# Side-chain swaps in a minibinder against a DUF3108 protein

The target was a DUF3108 domain-containing protein from Xanthomonadaceae.

Target sequence: MLTLALALAPASARAQQATAATAPFIIEQTYWIKAGKELQFIGLFEKNRAPVLRARIKEGRAQWVRLTRPRFNADNEQWDLRVTIAWRDAESAVEPVSPTKAQLTTEQQIMDELIVERTEIPVHEWTASGDSAR

Starting binder: MIFEFDGVTVEIVKYTSKKGNRYQITVIKVKSEDPDEEDKIYPYAIYLNGGFNVIAIDSKAKTLDEGVELMKKAVEEYD

In silico complex, binder last:
Amino acid sequence: MLTLALALAPASARAQQATAATAPFIIEQTYWIKAGKELQFIGLFEKNRAPVLRARIKEGRAQWVRLTRPRFNADNEQWDLRVTIAWRDAESAVEPVSPTKAQLTTEQQIMDELIVERTEIPVHEWTASGDSAR
Amino acid sequence: MIFEFDGVTVEIVKYTSKKGNRYQITVIKVKSEDPDEEDKIYPYAIYLNGGFNVIAIDSKAKTLDEGVELMKKAVEEYD
Repeated sequence: MLTLALALAPASARAQQATAATAPFIIEQTYWIKAGKELQFIGLFEKNRAPVLRARIKEGRAQWVRLTRPRFNADNEQWDLRVTIAWRDAESAVEPVSPTKAQLTTEQQIMDELIVERTEIPVHEWTASGDSAR
Repeated sequence: MIFEFDGVTVEIVKYTSKKGNRYQITVIKVKSEDPDEEDKIYPYAIYLNGGFNVIAIDSKAKTLDEGVELMKKAVEEYD
């Protein structure tokens, strides 16, 4: 009897993970980079920002991080990099208060100079059910 | 702009400092699950032409608009 409840939990957890009630607090960051500097920026991001995000995952403060770039940039309005972070909750998404944490290394200053614009917004993510979704 | 989901309400405001620097102020309000506790307010800002400038404050704000105004002051001090 009780083991049947455990057998049903994986399917229920997957279905519940598709609902908003149990979703992490997901933030989507979007970057527009100076033309011709996109790969330089991504390399600096991997060196300077990605380790911080991996630490947040190791700490359990974030669940996962996804990096996405277009396969082709067809026009100047196309974004160059998206970083999607699934924080454990909304409180976890907010960095601790410390103005000194905003100090920039030389490489971070270079990264700032390469950014034309960035945005970030909270997003809701779910997986479409069945084959007809999208 | 204000939106709400799952007990979380978020206000996003574009702010230009006195020096002309552009920021996005984000104020997150989390509804308390304990009816005896106040909702939590988390204001922060990002510099829109910089990838790592994040300004967060420890806030006593009780509303989203109050959080925005406190964050504008913090941005000017940082700027």

All structures and outcomes here were computed, with each design judged at its predicted interface, and none was measured.

## D6M

After D6M, the binder was predicted to hold the target about as tightly as the starting design, which remained the reference. Neither aspartate nor methionine made a lasting target contact from this binder loop, which probably explains why trading a charge for a hydrophobic chain mattered so little.

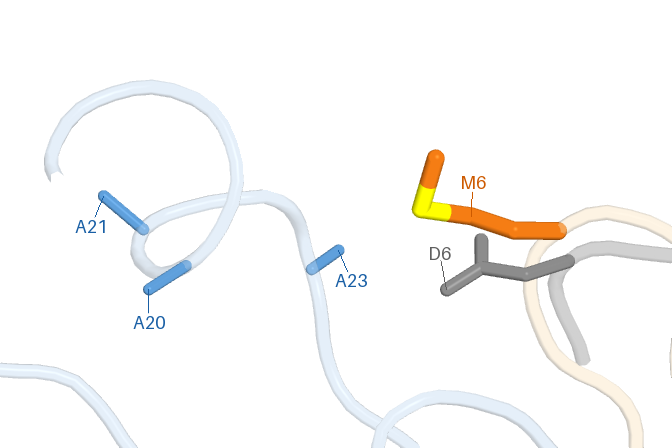
D6M near target Ala20, Ala21 and Ala23, with the old side chain gray, the new one orange and target residues blue. In every panel, a dashed line is a polar contact in that particular model; some don't hold up in repeat predictions, and the text doesn't count them.

## Y44F

Once Y44F was made, the modelled interaction was undermined, and the swap was dropped. On the binder's fourth strand, Tyr44 had rested against target Glu120 and hydrogen-bonded to it. Phenylalanine only grazed Glu120 and target Val94. The two rings differ by just a hydroxyl, so its bond to the carboxylate appeared worth keeping.

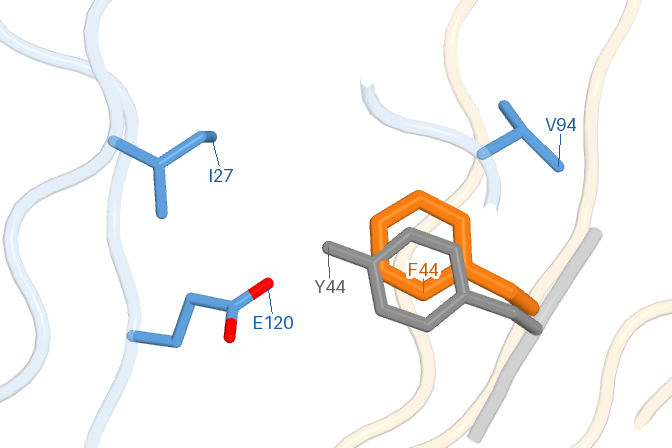
Y44F with target Ile27, Val94 and Glu120.

## G50H

With G50H, the binder was expected to bind far more loosely, so the reference stood. Its loop residue Gly50 had made a backbone hydrogen bond to target Arg118, but the mutant could not be placed reliably on the target. The loop may need glycine's small size or unusual backbone freedom.

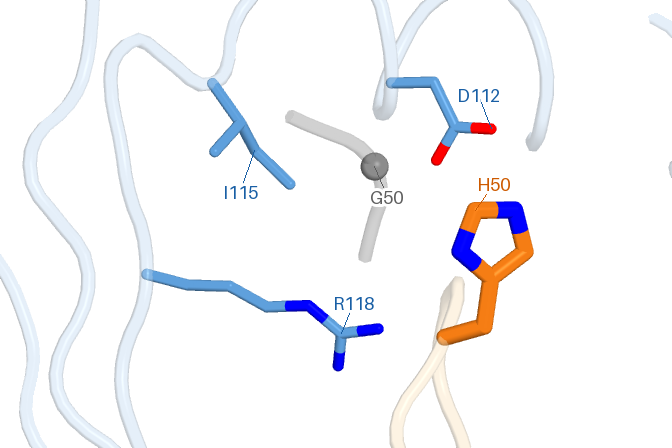
G50H laid onto the earlier design's pose, with target Asp112, Ile115 and Arg118.

## Q24F

Predicted binding was severely impaired by Q24F, which was discarded. Gln24, on the binder's third strand, had hydrogen-bonded to the backbone of target Glu120. Phenylalanine cannot supply that bond and adds bulk. Either could have mattered, but the mutant gave no trustworthy bound arrangement to inspect.

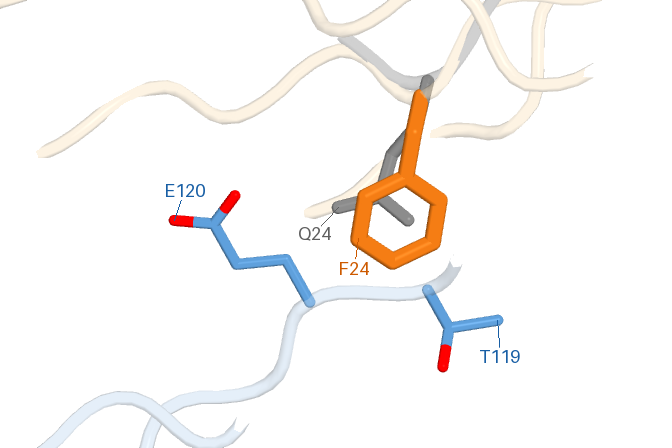
Q24F with target Thr119 and Glu120.

## F3L

The F3L mutant was computed to be about as good a binder as the reference and was not kept. Phe3, on the binder's first strand, had no persistent target contact, whereas leucine lay against target Ile121. An added hydrophobic contact was evidently no guarantee of a gain.

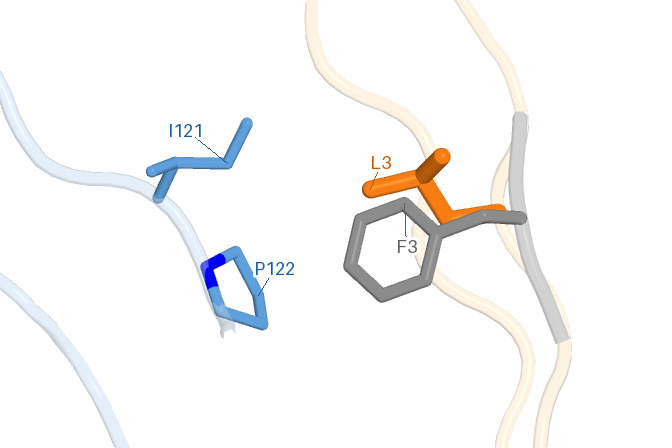
F3L with target Ile121 and Pro122.

## N53F

After N53F, the binder was predicted to grip the target more tightly, and this mutant became the reference. Binder Asn53 had offered a backbone hydrogen bond from its loop to target Arg118. Phenylalanine kept it, added another to target Glu107, and nestled against Pro99, Gln103, Leu104 and Glu107.

The binder also shifted. Its Tyr47 met target Gln108, its Gly51 exchanged a backbone bond to target Asp112 for bonds to Tyr31 and Glu107, and its Tyr42 lost a hydrogen bond to target Glu91. Burying the new ring plausibly helped, though the rearrangement may have contributed too.

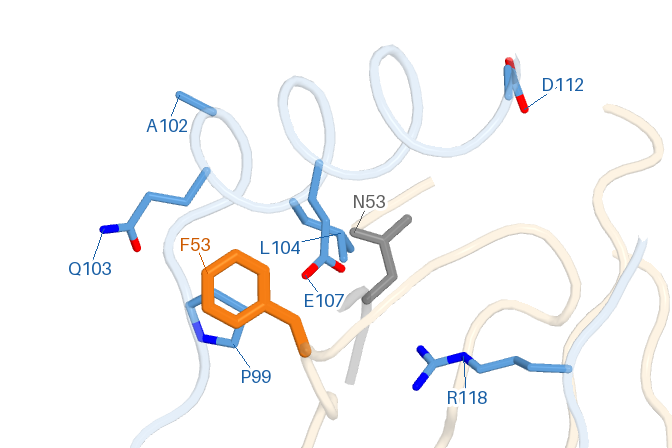
N53F with target Pro99, Gln103, Leu104, Glu107 and Arg118.

## L48M+V54Q

Once L48M+V54Q was introduced, the modelled interaction was strengthened, and both loop swaps were carried forward. Binder Met48 retained leucine's backbone-to-backbone bond with target Arg118 and also leaned on Glu117. Binder Val54 had only brushed target Ser98 and Pro99, while the longer, polar glutamine hydrogen-bonded to the backbone of target Ala93 and Glu95. Elsewhere, binder Ile12 and Phe52 gained contacts with target Ile121 and Asn48, respectively. Neither swap was tried alone, so the credit could not be divided.

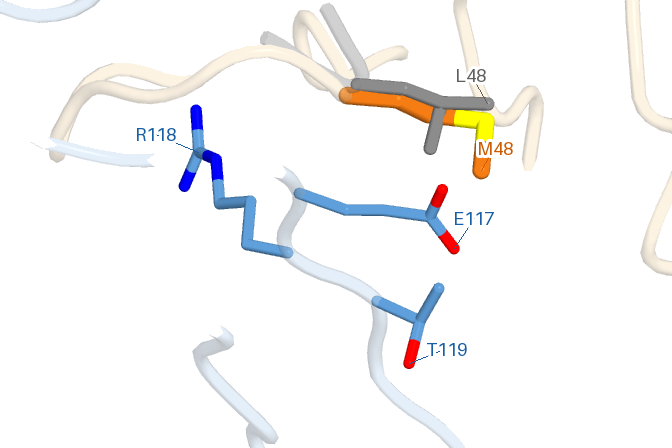
L48M with target Glu117, Arg118 and Thr119.

## N49R

With N49R, the binder was expected to bind more tightly, making this the new reference. Asn49, in the binder's loop, had only skimmed target Met111, Asp112, Ile115 and Val116. The long, positive arginine formed a salt bridge with Asp112. It also approached the like-charged target Lys34, but the attraction apparently outweighed that repulsion.

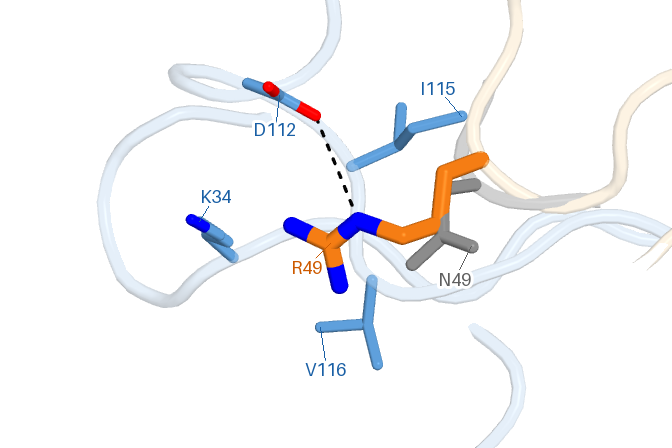
N49R with target Lys34, Asp112, Ile115 and Val116.

## A56N

Predicted binding was essentially unchanged by A56N, so alanine stayed. Both residues bonded to target Ser98 through the backbone of the binder's fifth strand, and asparagine added a hydrogen bond to the backbone of target Glu95. That bond may merely have repaid the cost of taking the amide away from water.

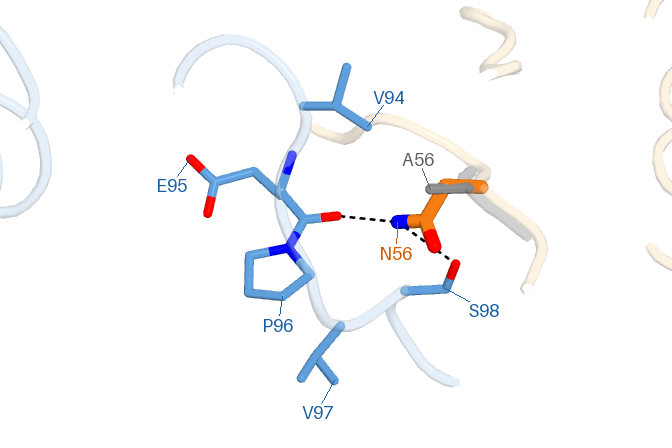
A56N beside target residues Val94 through Ser98.

## Y47N

The Y47N mutant was computed to bind about as well as the reference and was set aside. On the binder's fourth strand, asparagine replaced tyrosine's packing against target Gln108 with a hydrogen bond, while the backbone bond to target Arg118 survived. The two ways of engaging Gln108 seemed roughly interchangeable.

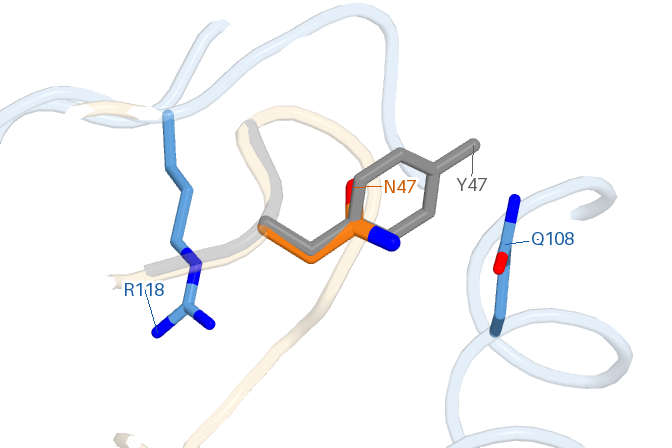
Y47N with target Gln108 and Arg118.

## I55Y

After I55Y, the binder's predicted hold was far looser than the reference's, and isoleucine was retained. Ile55, on the binder's fifth strand, had sat against target Leu104. No dependable complex emerged with tyrosine, perhaps because its long, polar-tipped ring did not fit a site suited to a compact hydrophobic group.

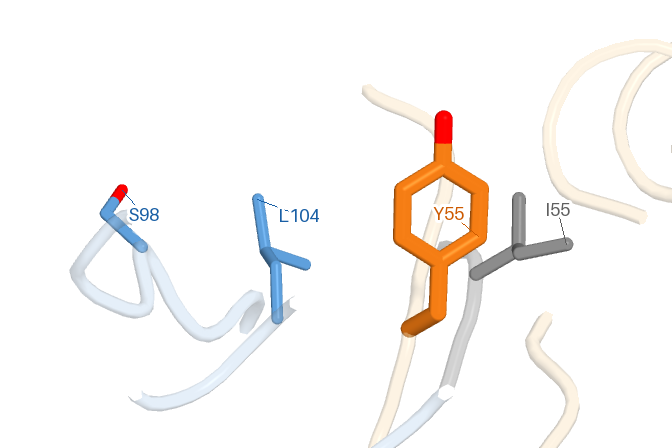
I55Y with target Ser98 and Leu104.

## G50R

Once G50R was made, the modelled interaction was badly undermined, and the mutant was rejected. In place of glycine's backbone bond to target Arg118, arginine contacted target Gln108 and Met111 and formed a salt bridge with Asp112. The binder moved, gaining some contacts elsewhere, but its Ile28, Tyr42 and Tyr44 lost their packing against target Phe25, Glu91 and Val94, respectively. Together with G50H, this suggested that a large side chain here disturbs the wider fit, even when it finds partners of its own.

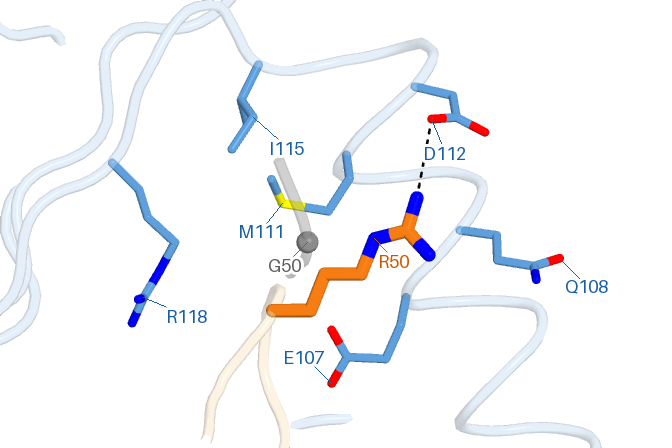
G50R with target Gln108, Met111, Asp112 and Arg118.

## G51S

With G51S, the binder was expected to bind much as before, and the reference stood. The backbone of binder Gly51 had bonded to target Tyr31, Glu107 and Arg118. Serine kept only the Arg118 bond but touched target Gln108, while neighbouring binder Phe52 gained packing against target Tyr31 and Asn48. Gains and losses around this loop may have cancelled.

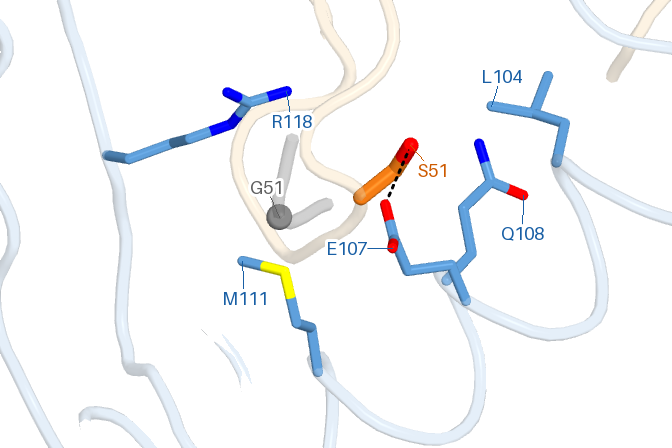
G51S with target Glu107, Gln108 and Arg118.

## R49W

Predicted binding was greatly impaired by R49W, so the binder kept Arg49. The swap removed the charge that had paired with target Asp112, and no reliable placement was found. Asparagine had been tolerated here without that salt bridge, so tryptophan's rigid bulk was probably part of the problem.

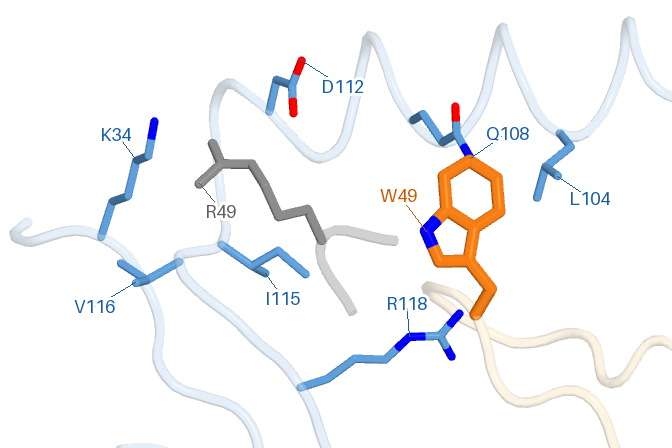
R49W laid onto the earlier design's pose, with target Lys34, Asp112, Ile115 and Val116.

## D6P

The D6P mutant was computed to be a better binder than the reference and replaced it. Binder Asp6 had no stable target partner, and proline only grazed target Arg134. Nearby, binder Phe3 and Phe5 gained contacts with target Pro122 and His124, while binder Val8 and Gln54 lost packing against target Phe25 and Glu95. These contacts did not clearly explain the gain. Since methionine had made no difference in the starting design, proline's stiffening of the loop seemed a likelier cause than removal of the charge.

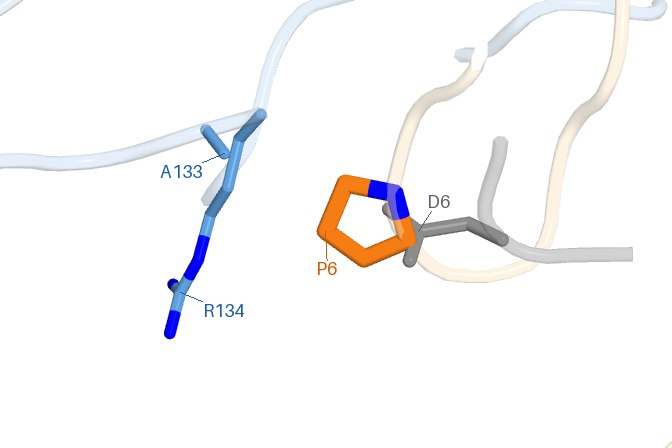
D6P with target Ala133 and Arg134.

## V30M

After V30M, the binder was predicted to hold on far more loosely, and the swap was dropped. Val30, on the binder's third strand, had scarcely reached target Ala90. Methionine pressed against both Ala90 and Glu91, but binder Ile28 and Tyr44 lost their packing against target Phe25 and Glu120, and binder Gly51 lost its bond to target Glu107. The longer chain may have acted as a wedge.

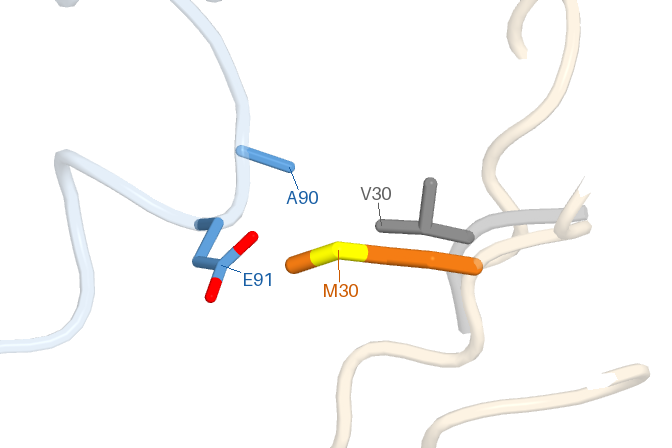
V30M with target Ala90 and Glu91.

## D6P+L48M+N49R+N53F+V54Q

The best design combined these swaps. It was predicted to bind far better than the starting design, with a confidently modelled interface.

Final binder: MIFEFPGVTVEIVKYTSKKGNRYQITVIKVKSEDPDEEDKIYPYAIYMRGGFFQIAIDSKAKTLDEGVELMKKAVEEYD

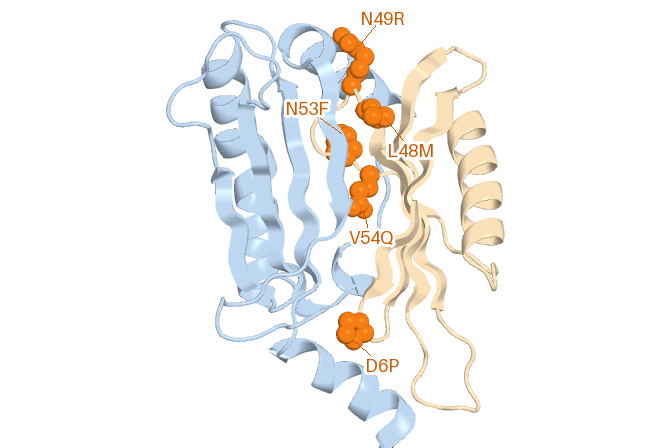
The final complex, with the target pale blue, the binder pale orange and side chains that differ from the start as orange spheres.

## What this target wants from a binder

The predictions favored a binder whose backbone at positions 47, 48, 50, 51 and 53 hydrogen-bonded to target Arg118. Within that stretch, they preferred glycine at 50, a flexible positive side chain at 49 for target Asp112, and an aromatic ring at 53 against target Pro99 and Leu104. Methionine at 48 and glutamine at 54 were favored as a pair. Binder Phe52 covered a patch including target Phe41, Leu44, Phe45 and Met111, though it was never varied.

Along the binder's strands, the models favored hydrogen-bond donors at 24 and 44 for target Glu120, and compact hydrophobic residues at 30 and 55. Binder Phe3, Phe5, Val10, Ile12 and Ile28 together covered target Phe25, Ile121 and Pro122, with proline preferred in the nearby loop at 6, while binder Arg22 paired with target Glu117.

The predictions argued against removing the hydroxyl of binder Tyr44, placing large side chains at 30 or 50, or introducing aromatic rings at 24, 49 or 55. New contacts at a swapped residue counted for little when the rest of the interface lost its fit.